Mutating a nanobody against a DUF2158 domain-containing protein

The target is a DUF2158 domain-containing protein from Pseudomonadota, possibly just one domain of it. All structures and binding effects here are computed predictions; none are measurements.

Target sequence: MGIRENFKVGSKVVLNSGGPVMTVKSVESTPLSVRYWCQWFAGKKLEQGQFPQDSLEPVPEAGE

Starting nanobody: QVQLQESGGGLVQPGGSLRLSCAASGSVFRIIGAGWYRQAPGKQREQVATIGYTGRTYYADSVKGRFTISRDNAKNTVYLQMNSLKPEDTAVYYCNANTQDRGGDYYFSWGQGTQVTVSS

Predicted structure:
Amino acid sequence: MGIRENFKVGSKVVLNSGGPVMTVKSVESTPLSVRYWCQWFAGKKLEQGQFPQDSLEPVPEAGE
Amino acid sequence: QVQLQESGGGLVQPGGSLRLSCAASGSVFRIIGAGWYRQAPGKQREQVATIGYTGRTYYADSVKGRFTISRDNAKNTVYLQMNSLKPEDTAVYYCNANTQDRGGDYYFSWGQGTQVTVSS
């Protein structure tokens, strides 16, 4: 009985504070929280960061 | 490939209202999400409001109850309705957006900004 994971590896997400579309790289779940490592390009540079589940919104997949 | 054009800024008296528009054009199938940000002289750019793909909105505390972000998907346009304007709302307002083209690719773009000045 843990917190539901809203996203999986490969999901496309954005921060609810704005910014570019990111790809979920990995999921870290505990009984009390879900966090996601996400990757995105800033120009040519690959960036990454970890974000809590409640800071992320889904985006539609290509081809819908 | 994607251009965001802000409009609707100007000079207004305290207590007045303005509506800003941010129209996306170019290789745009749809807007995924968008936001309004502002920068006053000598200050860092700050989030004002954002709207996500699901329609969920977020507002800075300083504008809650006075500003409303919305979108018209048919026009690929995002709006910021600003009511009860105060001198401290004076800033250049920028929009940004994540868009998707017909091939499914995502783009993140900023507009050039529109000046809002609130003064007697």

Residues are numbered sequentially along each chain, not by an antibody scheme. The 120-residue binder sits across two stretches of the target, N16 to V21 and E57 to E64. Its CDR1 residues R30 and I32 rest against target P60. In CDR2, Y53 meets the same proline, while T54, R56 and Y58 gather around target E57. From CDR3, N98 and F108 cover target G19 and P20, and Y106 bridges target V21 and V59. Framework residues Y37 and Q47 meet target S17.

Each mutant is made from, and compared with, the current lead, initially this starting design.

1. Does T54→I affect how the binder binds the target? Prediction: it seems to, and binding weakens. In CDR2, T54 hydrogen-bonds to target E57 and leans on target P58. Isoleucine has no hydroxyl, and the mutant finds no reliable pose, suggesting that this bond helps anchor the starting design.

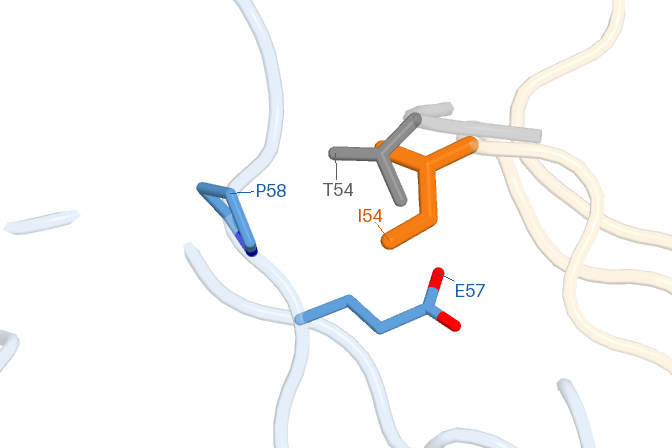
T54→I beside target E57 and P58, with the old side chain gray, the new one orange and target residues blue. Dashes in these pictures mark polar contacts in a single prediction; some don't hold up in repeat predictions, and the text doesn't count them.

2. What does F108→I do to the strength of the complex? Prediction: it weakens it. The CDR3 phenylalanine lies against target G19 and P20, whereas the mutant's placement is uncertain. Isoleucine is also hydrophobic, but its branch next to the backbone may fit this turn poorly.

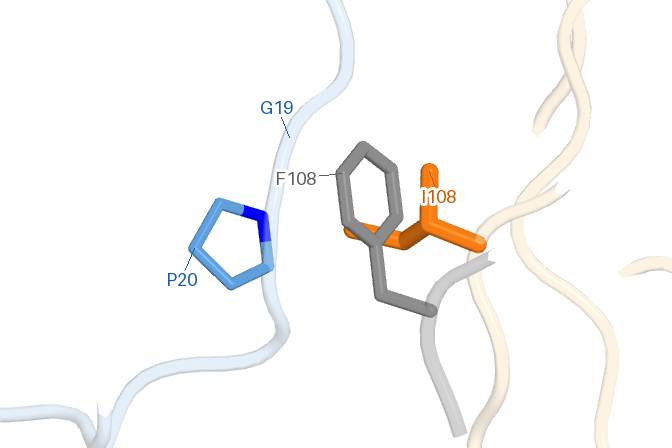
F108→I beside target G19 and P20.

3. If Y53→G were made, would binding suffer? Prediction: yes, it would. Y53 rests on target P60, and aromatic rings make good partners for proline. Glycine removes the side chain and may loosen CDR2, which could explain why no dependable pose emerges.

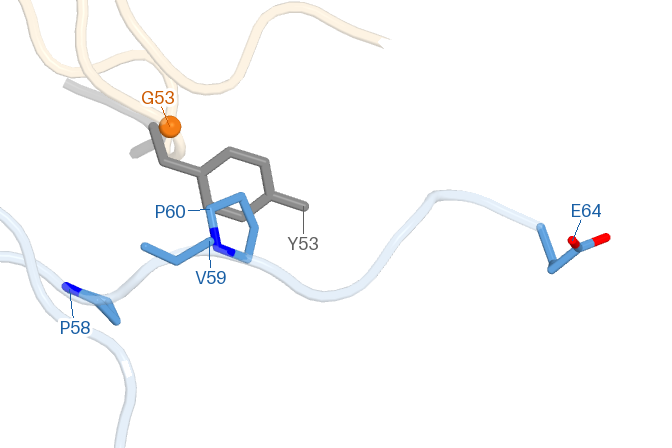
Y53→G near target P58, V59, P60 and E64.

4. Does N98→F change binding? Prediction: apparently so, for the worse. N98 in CDR3 hydrogen-bonds to the backbone of target G19 and V21 and nestles against target P20 and V21. Phenylalanine cannot make those bonds and may be too bulky; the mutant has no convincing placement.

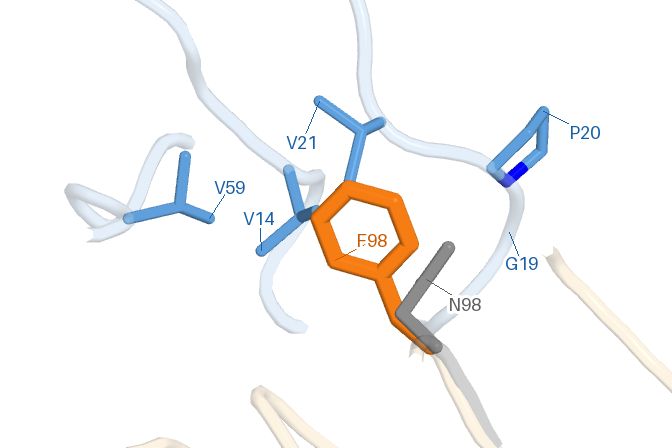
N98→F laid onto the earlier design's pose, near target G19, P20 and V21.

5. What does T54→I/Y58→F do to the complex? Prediction: it weakens it, leaving the pose uncertain. Both CDR2 residues lose hydroxyls, where T54 hydrogen-bonds to target E57 and Y58 to target N16 and E57. Since T54→I alone already does harm in this design, the cost of Y58→F is unknown.

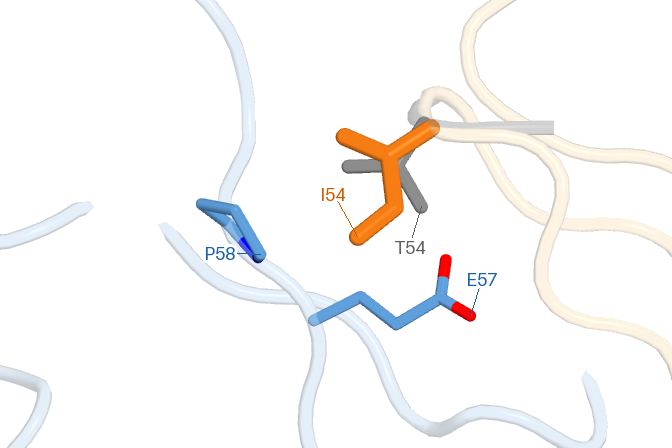
T54→I beside target E57 and P58.

6. Would binding suffer with Q100→W? Prediction: yes, it would drop. Q100 in CDR3 only grazes target P60, E61 and A62, and the mutant cannot be placed reliably. Such light contact explains little, though a large ring might crowd this edge.

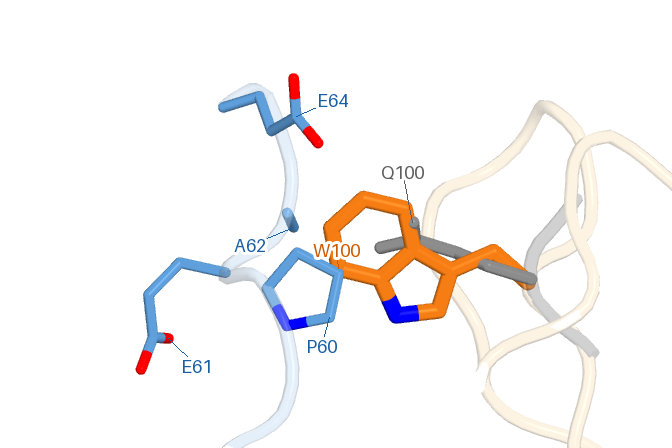
Q100→W laid onto the earlier design's pose, near target P60, E61, A62 and E64.

7. Does I32→V/Y53→W affect binding? Prediction: it seems to, and binding improves. In CDR1, V32 keeps isoleucine's contacts with target V59 and P60. W53 reaches both residues, where tyrosine meets only the proline, although binder R30 stops resting on target E64. The broader ring may cover this nonpolar patch better, but neither mutation is tested alone. This mutant becomes the current lead.

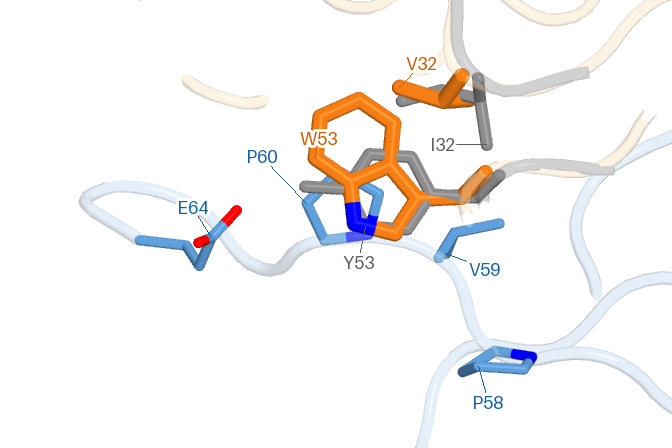
Y53→W and I32→V near target P58, V59, P60 and E64.

8. What does W53→M/Y58→N do to the strength of the complex? Prediction: it weakens it greatly. CDR2 gives up two rings, one on target V59 and P60, the other against target N16 and E57 with a hydrogen bond to the latter. No reliable pose remains, perhaps because the smaller replacements cannot cover those surfaces.

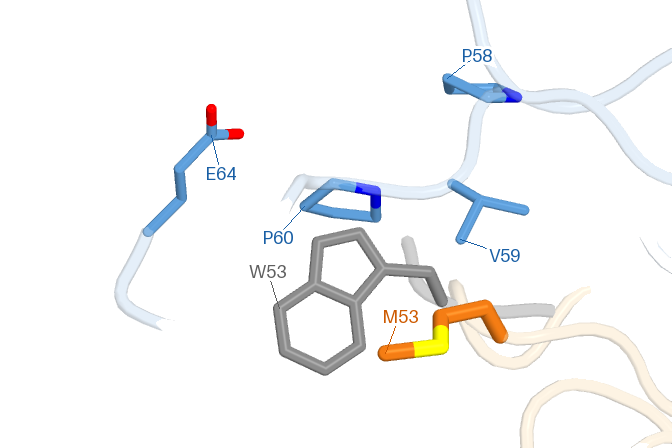
W53→M near target P58, V59, P60 and E64.

9. If R56→F/F108→N were made, would binding suffer? Prediction: yes, it would. F56 still touches target E57 but cannot form arginine's salt bridge. N108 keeps contact with target P20 and loses target G19, while binder N98 loses its hydrogen bond to the backbone of target V21. Either the missing charge or the thinner nonpolar cover could be responsible.

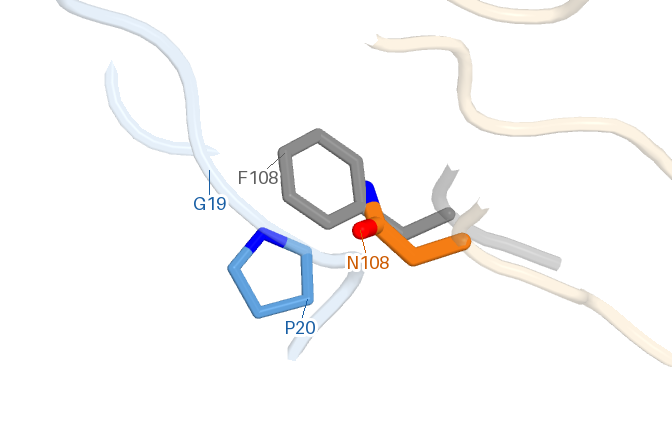
F108→N beside target G19 and P20.

10. Does G103→A/Y106→I alter binding? Prediction: it appears to weaken it. In CDR3, G103 just brushes target A62, and alanine makes no lasting contact. Y106 spans target K12, V21 and V59 and hydrogen-bonds to the backbone of target P60; isoleucine retains only V21. That shorter reach is the likelier cause, though it is not isolated.

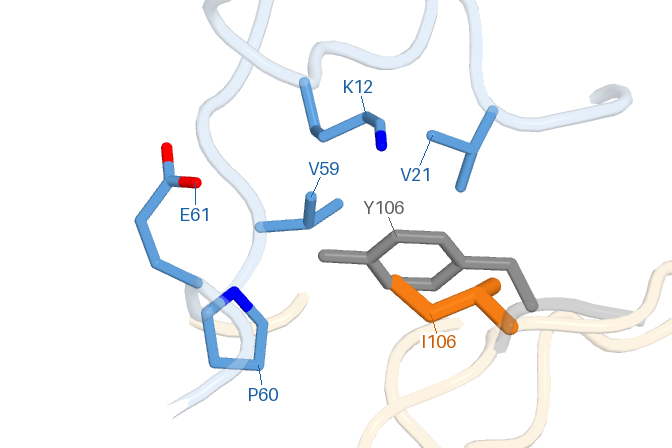
Y106→I near target K12, V21, V59, P60 and E61.

11. What does W53→R/Y106→R do to the complex? Prediction: it weakens it severely, with no trustworthy pose. Both rings lie on largely nonpolar target surface, W53 on V59 and P60, and Y106 on V21 and V59. Flexible, charged arginines probably suit it poorly, and R106 could also be repelled by target K12.

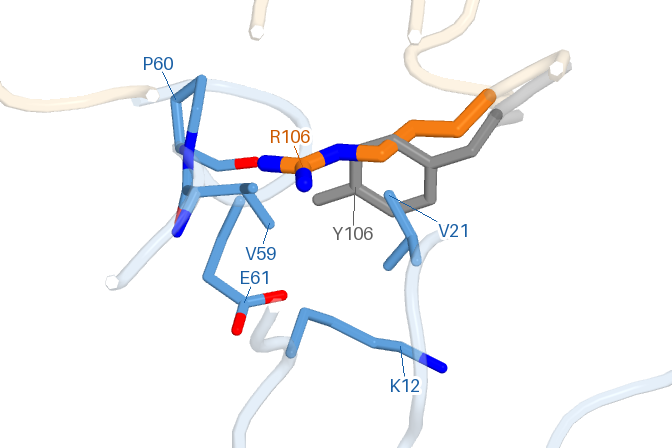
Y106→R laid onto the earlier design's pose, near target K12, V21, V59 and P60.

12. Would binding suffer with G33→S/F108→L? Prediction: no, it would actually improve. In CDR1, S33 lightly touches target V14, where glycine has no stable contact. L108 preserves the contacts with target G19 and P20, while binder W53 loses target V59. These small shifts do not clearly explain the gain or assign it to either mutation. This mutant is now the current lead.

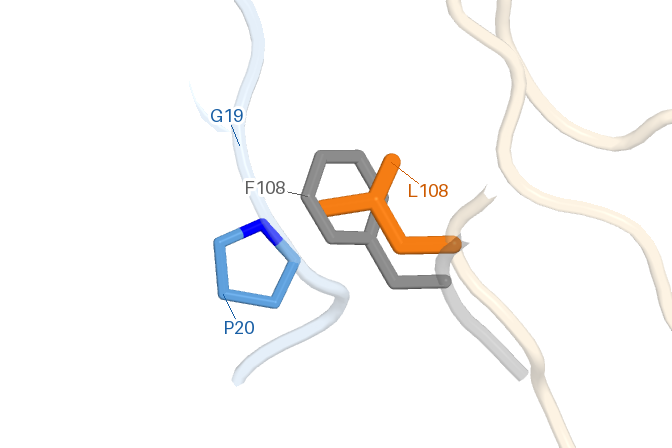
F108→L beside target G19 and P20.

13. Does R30→I/Y106→V affect binding? Prediction: it seems to, and binding falls sharply. In the current lead, R30 lies against target P60 and hydrogen-bonds to the backbone of target E61 and E64. Neither replacement has a hydrogen-bonding side chain, and valine is probably too short to span target K12, V21 and V59. The pose becomes uncertain.

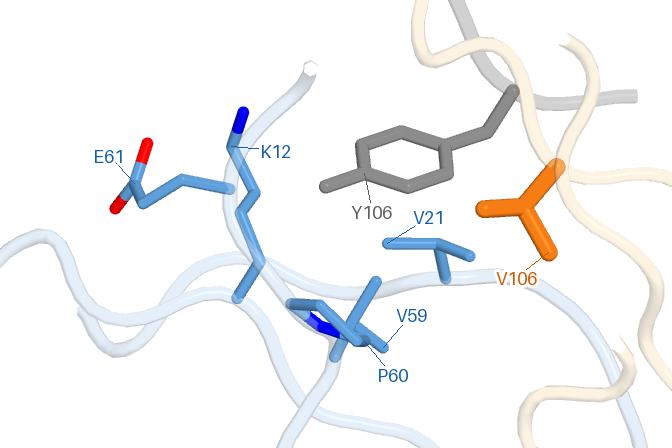
Y106→V near target K12, V21, V59, P60 and E61.

14. What does W53→R/L108→Y do to the strength of the complex? Prediction: it weakens it greatly. Arginine replaces the ring on target P60, tyrosine brings bulk and a hydroxyl toward target G19 and P20, and no dependable pose results. W53→R also features in mutant 11, which casts suspicion on it without clearing L108→Y.

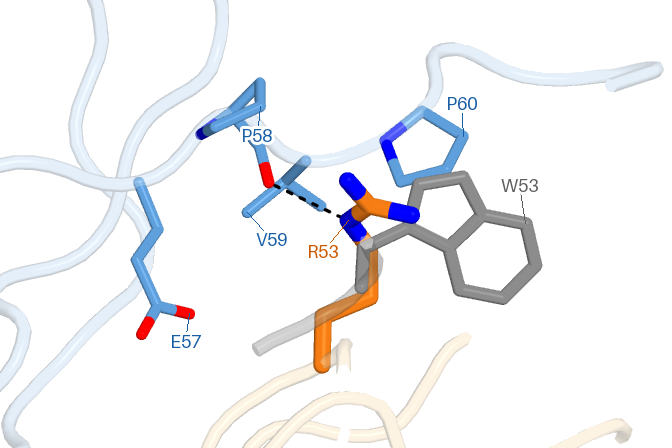
W53→R near target E57, P58, V59 and P60.

15. If Y58→W were made, would binding suffer? Prediction: yes, badly. Y58 lies against target N16 and E57 and hydrogen-bonds to E57, whereas tryptophan merely skims N16. Binder Q47 gains a hydrogen bond to the backbone of target S17, evidently too little to compensate. This polar site seems to need tyrosine's shape, its hydroxyl, or both.

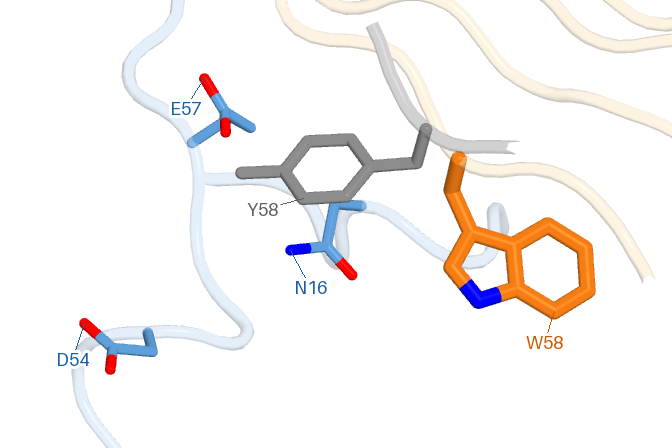
Y58→W near target N16, D54 and E57.

16. Does V32→I/Y106→F change binding? Prediction: it appears to weaken it. Restored I32 touches target V59 and P60 just as valine does. F106 keeps target V21 and V59 but loses target K12 and the hydrogen bond to the backbone of target P60. This points to the tyrosine hydroxyl, although V32→I may contribute.

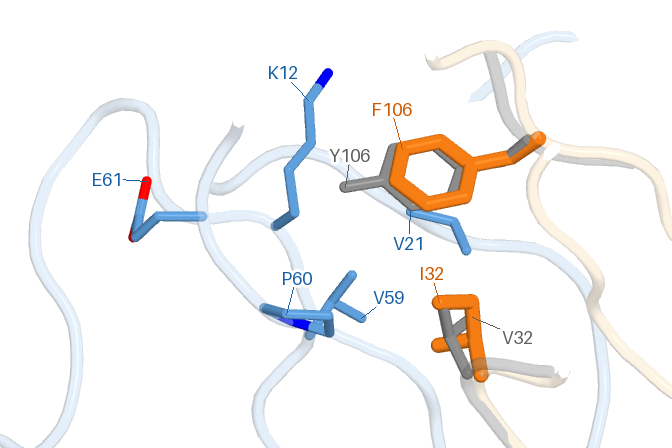
Y106→F and V32→I near target K12, V21, V59, P60 and E61.

17. What does T54→I do to the complex in the current lead? Prediction: it strengthens it. Here T54 touches target P58 but no longer hydrogen-bonds to target E57. Isoleucine keeps the proline contact, plausibly adding nonpolar surface with no bond to sacrifice. The mutation that hurts the starting design helps in this setting, and the mutant becomes the current lead.

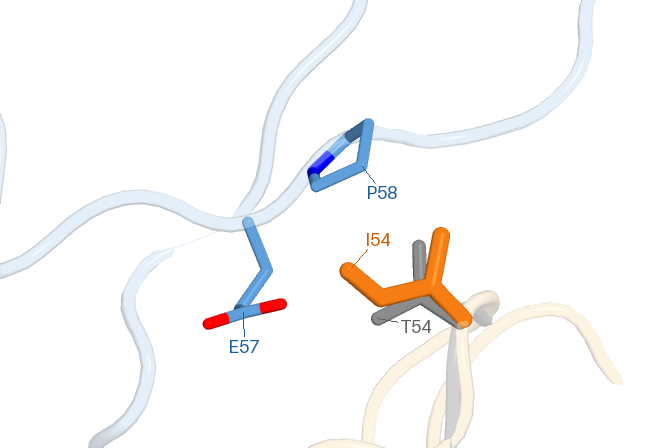
T54→I beside target E57 and P58.

18. Would binding suffer with R56→S/N98→S? Prediction: yes, greatly. Serine cannot replace R56's salt bridge to target E57. It may also be too short to match N98, which hydrogen-bonds to the backbone of target G19 and sits against target P20 and V21. The mutant has no reliable pose, and the two effects cannot be separated.

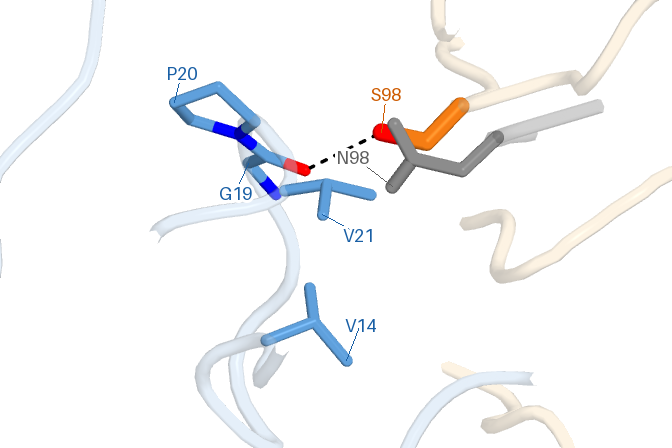
N98→S near target V14, G19, P20 and V21.

The best design overall is mutant 17, carrying I32→V/G33→S/Y53→W/T54→I/F108→L. It is predicted to bind far better than the starting design, with a confidently modelled interface.

Final sequence: QVQLQESGGGLVQPGGSLRLSCAASGSVFRIVSAGWYRQAPGKQREQVATIGWIGRTYYADSVKGRFTISRDNAKNTVYLQMNSLKPEDTAVYYCNANTQDRGGDYYLSWGQGTQVTVSS

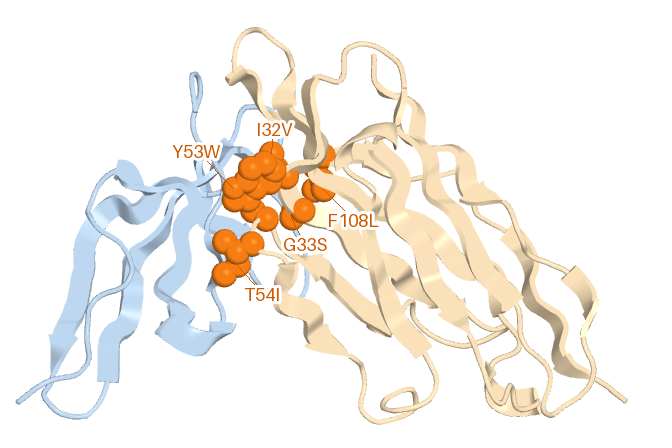
The final complex, with the target pale blue, the binder pale orange and side chains that differ from the start as orange spheres.

What does this target want from a binder? The predictions favor nonpolar cover for its prolines and valines: binder V32 and an aromatic W53 at target P60, L108 at target G19 and P20, and Y106 across target V21 and V59, with its hydroxyl reaching the target backbone. Isoleucine at binder position 54 suits target P58, but is favored only in the design where threonine has already lost its hydrogen bond.

Around that cover, the predictions favor keeping well-placed polar groups: binder R56 and Y58 for target E57, N98 for the backbone of target G19, and R30 for the backbone of target E61 and E64. Binder Y37, Q47 and T50 also hydrogen-bond to the backbone of target N16 or S17, but go untested.

Among single mutations, the predictions disfavor glycine at binder position 53, tryptophan at 58 or 100, phenylalanine at 98 and isoleucine at 108. Arginine at 53, replacing Y106 and removing R56's charge also look unfavorable, though that evidence comes only from paired mutations.